# Editing an antibody against human RBM26

The target is a segment of human RNA-binding protein 26 (RBM26). The site consists mostly of loops, with adjoining parts of helix and strand, and the binder is an antibody Fv.

Target sequence: TKLELRKVPPELNNISKLNEHFSRFGTLVNLQVAYNGDPEGALIQFATYEEAKKAISSTEAVLNNRFIKVYWHRE

Starting antibody: VH: QVQLQESGAGLVKPSETLSLTCGVAGGSFSNYFWSWIRQPPGKGLEWIGEIEHSGSTNYNPSLKSRVTISVDTSKSQFSLKLSSVTAADTAVYYCARSPFYSMTDTGWFDYWGQGTLVTVSS VL: DIQMTQSPSILSASVGDRVTITCRASQSIDSWLAWYQQKPGKAPTLVIYDASSLESGVPSRFSGTESGTEFTLTISSLQPDDFATYYCQQYDKHPMTFGQGTKLEIK

In silico complex, binder last:
Amino acid sequence: TKLELRKVPPELNNISKLNEHFSRFGTLVNLQVAYNGDPEGALIQFATYEEAKKAISSTEAVLNNRFIKVYWHRE
Amino acid sequence: QVQLQESGAGLVKPSETLSLTCGVAGGSFSNYFWSWIRQPPGKGLEWIGEIEHSGSTNYNPSLKSRVTISVDTSKSQFSLKLSSVTAADTAVYYCARSPFYSMTDTGWFDYWGQGTLVTVSS
Amino acid sequence: DIQMTQSPSILSASVGDRVTITCRASQSIDSWLAWYQQKPGKAPTLVIYDASSLESGVPSRFSGTESGTEFTLTISSLQPDDFATYYCQQYDKHPMTFGQGTKLEIK
């Protein structure tokens, strides 16, 4: 249910902007910016796997920046 | 099969606005970013900016204050305006297509127009 | 901005030679790099994308490799059609940037 973002420009890596984009795919239960000490990283957690799958499968550029990468998070 | 062709005035006076149009034949605007790239004579390539069919744009910060890129999907065209030109803006201007199939399938330019030389001179 | 530095600026070679052209990024760009061929008076054409993937219709004598921030385009047996200028381009982040070019000329 967790997605990891990479290469988020630091000026866009904030809770408000990420919530605005990702809440369209489902209910967010966790959102961390600057994840794991990376100012360009973030963690997005949805309530369900299907919501997370919809988000990672989307062809819509994150925050109008097509180079922001979205991965399944592994613990 | 997609074709791109640049058109517009080849001579522009200093301080005026350079205006170009790229006609797109044989393809959809969706799933692609549409770019302008320029090459001063005998020199390398500089990315100017891009536009998506929705109208969303990204510009090279070095040019951002002078650049406007727009799209008209009903005419299968996108355009470039570069204001306040100087001799340094003399270049061959290319339009180019960049796929956006996924977050990891994007960024290269698979089709280019043939380019048009724009000279900035009094 | 990510700077892409190509070497050499000019490469002289003969038909049949194995040639290599190098592009170095000023920071990590993962594999987000393409190579283009440009002949005089023509637009660039895509040769390699994602550092090592050959574009459809490009001869198999072209290949791309990477090590850290260094990327290499190799032509295994140079043909007359291969004399051109080659550019690398990063697409890790905006603004997308190109190397300054390597002119491959006949010896």

All structures and binding outcomes here are computed, and none has been tested by experiment. Numbering runs sequentially along each chain, and residues without a heavy-chain or light-chain label belong to the target. Each design is compared with the baseline, the best design so far.

## Heavy-chain M103Y

In CDR-H3, this methionine rests against V62 and V70, and its backbone hydrogen-bonds to K69. What does tyrosine do there?

It is predicted to strengthen binding greatly, and the design becomes the baseline. Tyrosine keeps those contacts, adds packing against I56, E60 and K69, and hydrogen-bonds to the E60 backbone. Its ring probably fills this patch more fully while its hydroxyl anchors it.

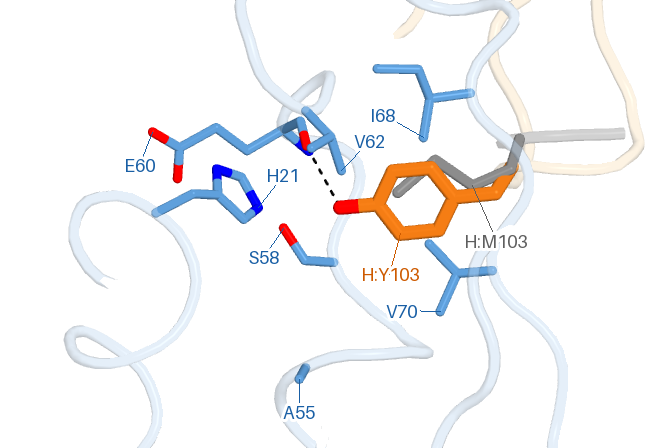
Heavy-chain M103Y near E60, V62 and V70, with the old side chain gray, the new one orange and target residues blue. Dashes in these pictures mark polar contacts in a single prediction; the description keeps to bonds found in a majority of the models.

## Light-chain Y91F and H94V

Both CDR-L3 residues lie against F67, and the histidine also meets N65. What if they become phenylalanine and valine?

Predicted binding weakens sharply, so the baseline stands. Phenylalanine only grazes F67 and K69, valine keeps F67 but loses N65, and several heavy-chain hydrogen bonds disappear. The fit around F67 seems to loosen, though either edit could be responsible.

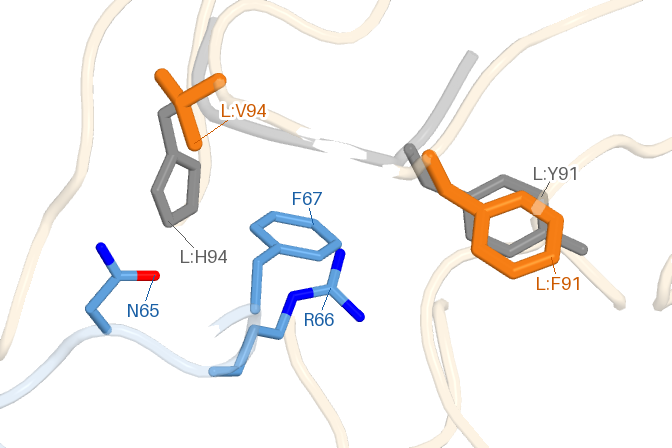
Light-chain Y91F and H94V beside N65, R66 and F67.

## Heavy-chain F33D and light-chain Y91I

The CDR-H1 phenylalanine leans on R66, and the CDR-L3 tyrosine on F67. How do aspartate and isoleucine compare?

Together they are predicted to destabilize the complex severely and are dropped. The antibody can no longer be placed reliably, perhaps because both target residues lose an aromatic partner.

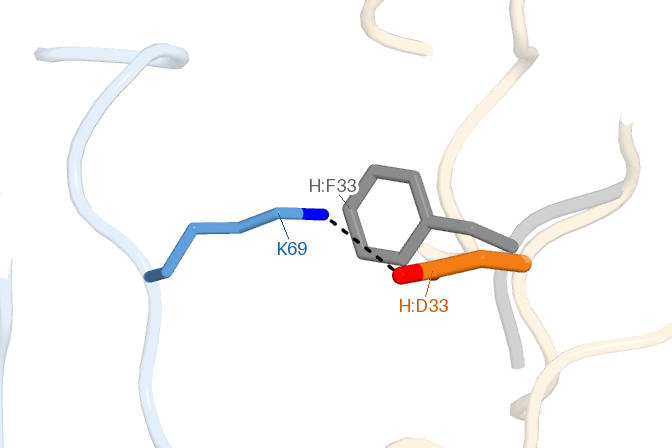
Heavy-chain F33D near K69, with the old binder laid onto the new pose.

## Heavy-chain G107S

This CDR-H3 glycine just brushes R66 and F67. What happens with serine?

The edit is predicted to weaken binding greatly, and glycine stays. No dependable binding arrangement emerges, so contacts cannot explain the result. The loop may need glycine's small size or backbone freedom.

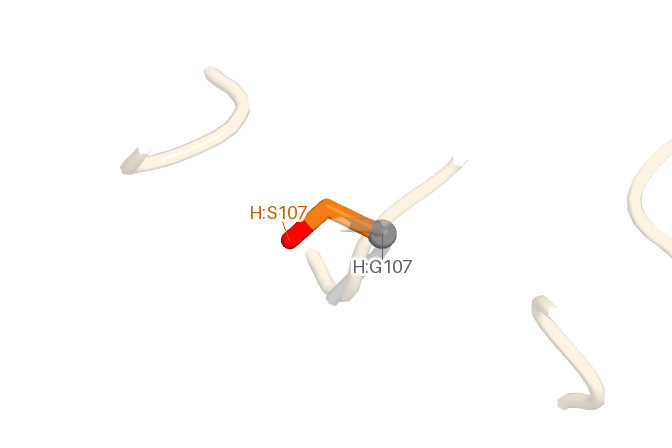
Heavy-chain G107S, with the old binder laid onto the new pose.

## Heavy-chain F100E and light-chain H94A

The CDR-H3 phenylalanine spans T59, E60, A61 and R66, while the CDR-L3 histidine touches N65 and F67. What follows from glutamate and alanine?

A large destabilization is predicted, and neither edit is kept. The antibody's placement becomes uncertain. Losing both rings plausibly costs packing, and glutamate may also repel E60.

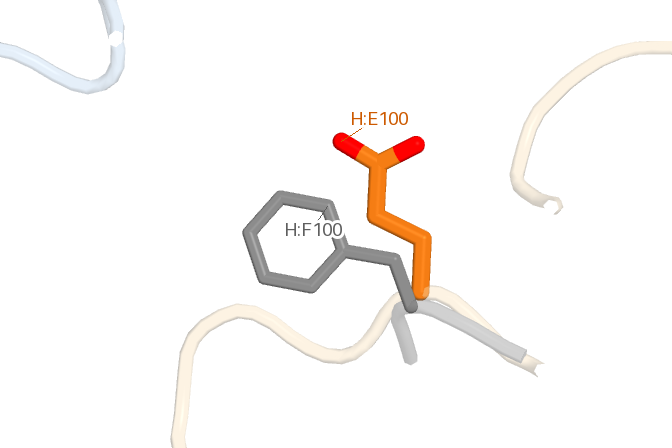
Heavy-chain F100E, with the old binder superimposed on the new pose.

## Light-chain K93R and H94Y

In the baseline's CDR-L3, the lysine lightly contacts E40 and F67, and the histidine sits against N65 and F67. How do arginine and tyrosine fare?

The pair is predicted to strengthen binding and joins the baseline. Arginine forms a salt bridge with E40, despite lying near the positive K7, and tyrosine keeps the packing on N65 and F67. The charge pairing, the larger ring or both could account for the gain.

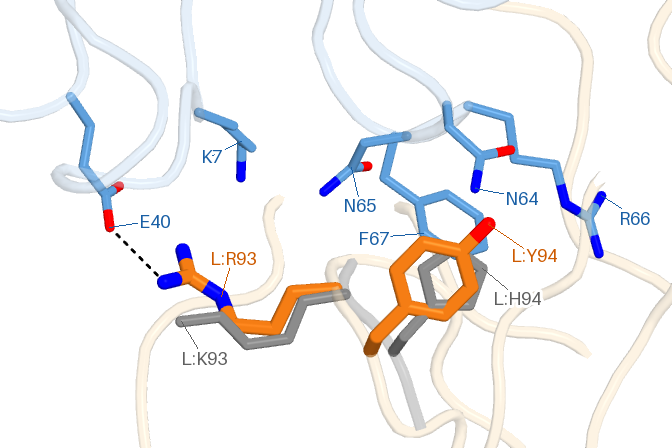
Light-chain K93R and H94Y with K7, E40, N65 and F67.

## Heavy-chain F33Y and F100H

Both phenylalanines touch R66, and the second also covers T59, E60 and A61. What comes of more polar rings?

Predicted binding is essentially unchanged, so the baseline remains. Tyrosine still meets R66. Histidine retains T59 and R66, gives up E60 and A61, and hydrogen-bonds to the T59 backbone, so gains and losses may cancel.

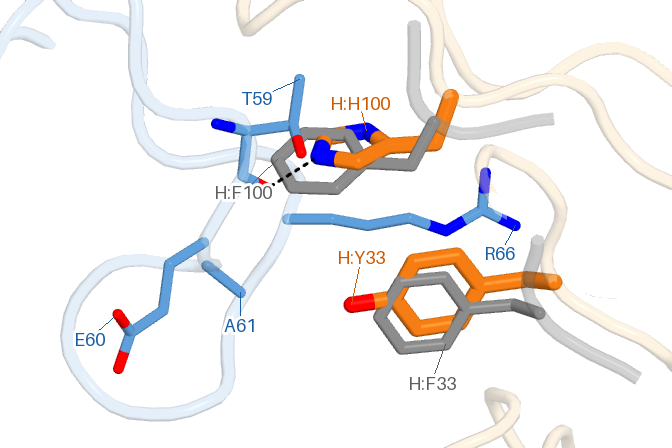
Heavy-chain F33Y and F100H with T59, E60, A61 and R66.

## Heavy-chain G107Q

What if the glycine at the edge of R66 and F67 becomes glutamine?

This is predicted to destabilize the complex markedly and is discarded. The new residue's backbone hydrogen-bonds to R66, but heavy-chain F100 loses E60 and heavy-chain Y103 loses its backbone bond to K69. Taken with serine, this suggests that a side chain here disturbs CDR-H3.

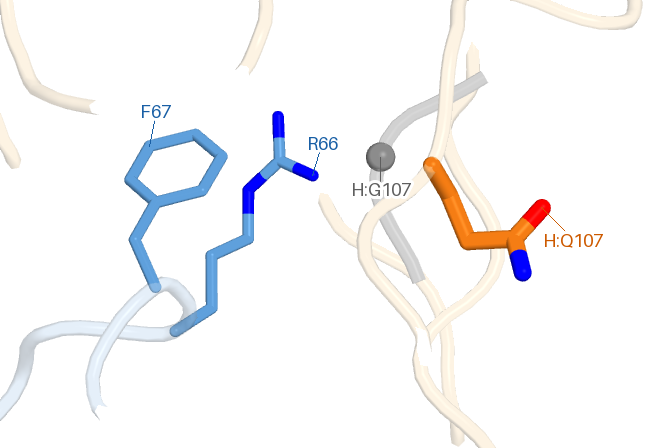
Heavy-chain G107Q beside R66 and F67.

## Heavy-chain P99W and Y103R

In CDR-H3, the proline's backbone bonds to R66, and the tyrosine nestles among I56, S58, E60, V62 and V70. What do tryptophan and arginine bring?

Binding is predicted to weaken substantially, leaving the baseline in place. Tryptophan preserves the bond to R66. Arginine engages only K69 and V70, and heavy-chain F100 loses T59 and E60. Lost tyrosine packing is a likely cause, although removing proline may also reshape the loop.

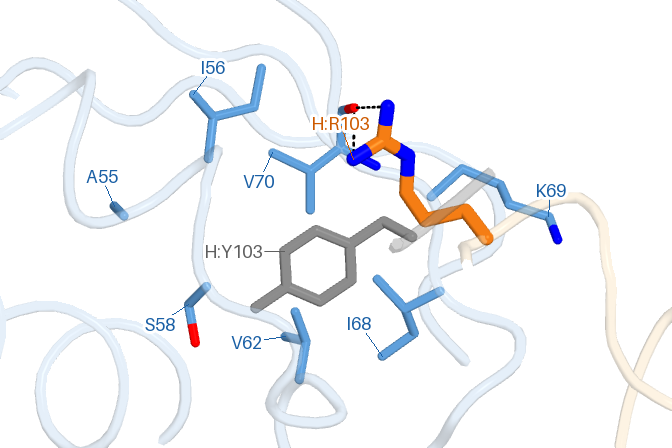
Heavy-chain Y103R among I56, V62, K69 and V70.

## Heavy-chain F33Y and E52Y

The CDR-H1 phenylalanine contacts R66, while the CDR-H2 glutamate skims N64. What if both become tyrosine?

The design is predicted to stabilize the complex slightly and becomes the baseline. Heavy-chain Y33 stays against R66, heavy-chain Y52 hydrogen-bonds to the T59 backbone, and heavy-chain N31 gains packing on T59. Closer engagement of T59 may explain the gain, but neither edit is tested alone.

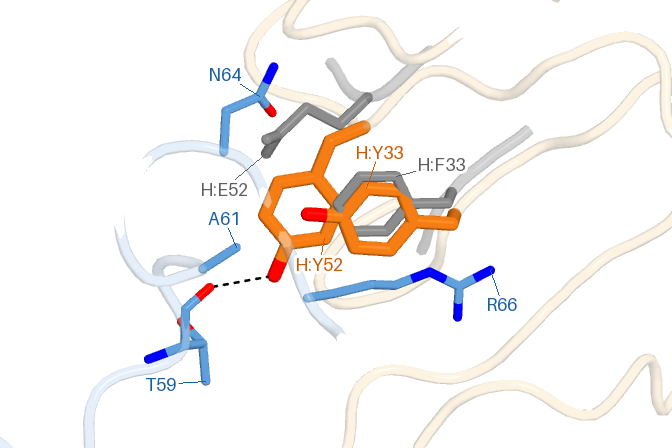
Heavy-chain F33Y and E52Y with T59, A61, N64 and R66.

## Heavy-chain E50P

This CDR-H2 glutamate forms a salt bridge with R66. How does proline fare?

It is predicted to weaken binding drastically and is rejected. The antibody has no well-defined position on the target. Proline removes the charge that pairs with R66 and may also distort the backbone.

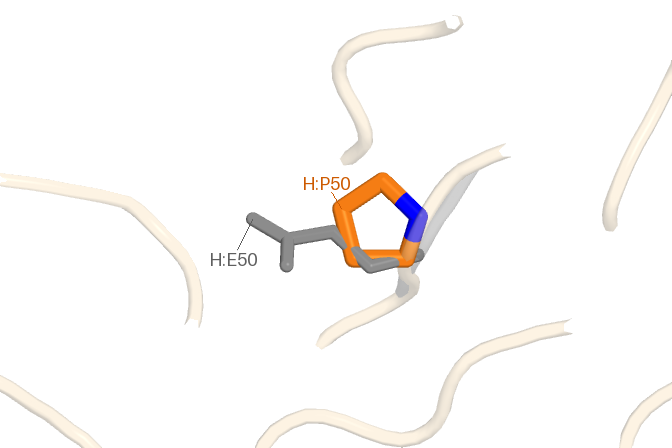
Heavy-chain E50P, with the old binder overlaid on the new pose.

## Heavy-chain T104W

This CDR-H3 threonine lies against Y71. What difference does tryptophan make?

Predicted binding weakens slightly, so threonine stays. Tryptophan keeps Y71 and reaches I56, but heavy-chain Y103 loses A61. The bulky ring may nudge its neighbor out of position.

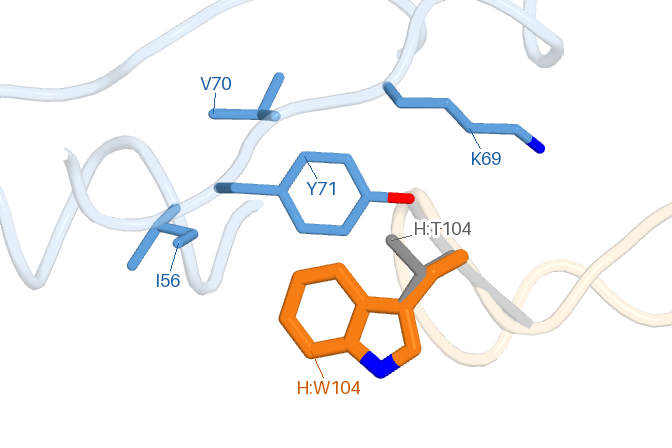
Heavy-chain T104W near I56 and Y71.

## Heavy-chain Y33Q and light-chain D30Y

The tyrosine rests on R66, and the CDR-L1 aspartate forms a salt bridge with K7. What happens with glutamine and tyrosine in their places?

The edits are predicted to destabilize the complex greatly and are not carried forward. Glutamine touches and hydrogen-bonds to R66, but the new tyrosine finds no lasting partner, and heavy-chain Y52 loses its bond to T59. The missing salt bridge and the missing ring beside R66 could both contribute.

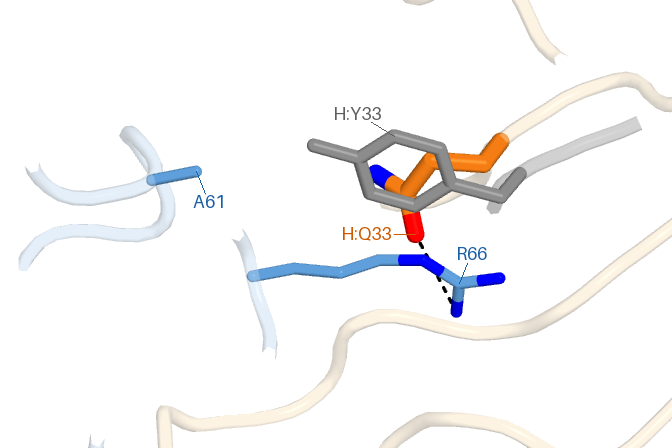
Heavy-chain Y33Q beside A61 and R66.

## Heavy-chain E50D

What if the glutamate paired with R66 is shortened to aspartate?

Predicted stability stays about level, and the baseline is retained. The salt bridge survives, and light-chain Y94 gains packing and a hydrogen bond with R66. Charge appears to matter more here than length.

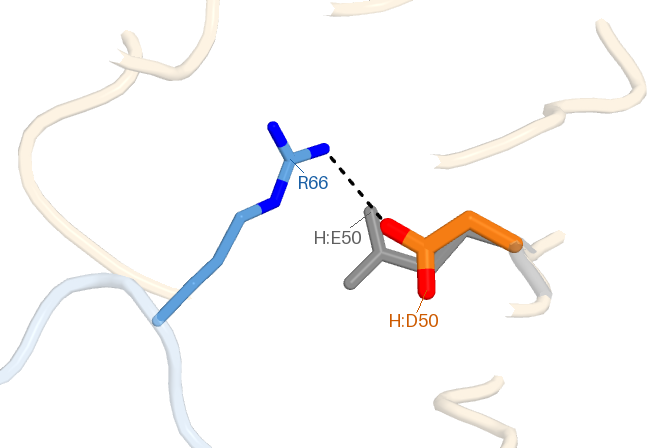
Heavy-chain E50D beside R66.

## The resulting antibody

The best design carries heavy-chain F33Y, E52Y and M103Y with light-chain K93R and H94Y. It is predicted to bind far more strongly than the starting antibody.

Final sequence: VH: QVQLQESGAGLVKPSETLSLTCGVAGGSFSNYYWSWIRQPPGKGLEWIGEIYHSGSTNYNPSLKSRVTISVDTSKSQFSLKLSSVTAADTAVYYCARSPFYSYTDTGWFDYWGQGTLVTVSS VL: DIQMTQSPSILSASVGDRVTITCRASQSIDSWLAWYQQKPGKAPTLVIYDASSLESGVPSRFSGTESGTEFTLTISSLQPDDFATYYCQQYDRYPMTFGQGTKLEIK

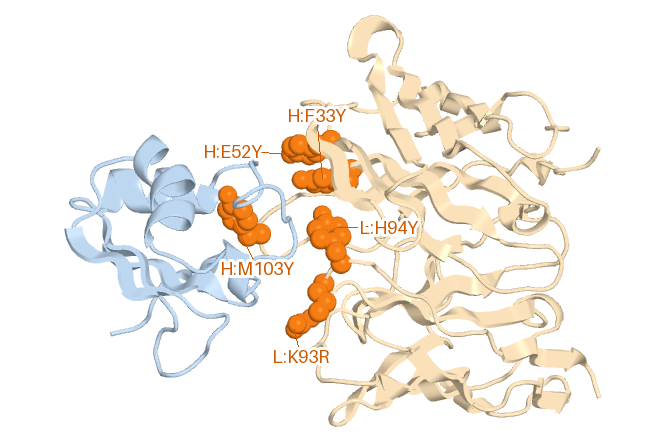
The whole final complex, with the target pale blue, the binder pale orange and changed side chains as orange spheres.

## What does RBM26 want from a binder?

The predictions favor surrounding R66 and F67. For R66, that means an acid at heavy-chain 50 and rings at heavy-chain 33 and 100. For F67, the best design uses tyrosines at light-chain 91 and 94. The clearest single gain comes from tyrosine at heavy-chain 103, which covers I56, V62 and V70 while bonding to the E60 backbone.

Around this core, the favored arrangement has acids at light-chain 30 and 92 facing K7, arginine at light-chain 93 facing E40, and tyrosine at heavy-chain 52 reaching T59.

The predictions argue against replacing glycine at heavy-chain 107, putting proline at heavy-chain 50 and, mildly, adding bulk at heavy-chain 104. They also disfavor every design that trades an interface ring for a nonaromatic side chain, although those edits always come paired with another.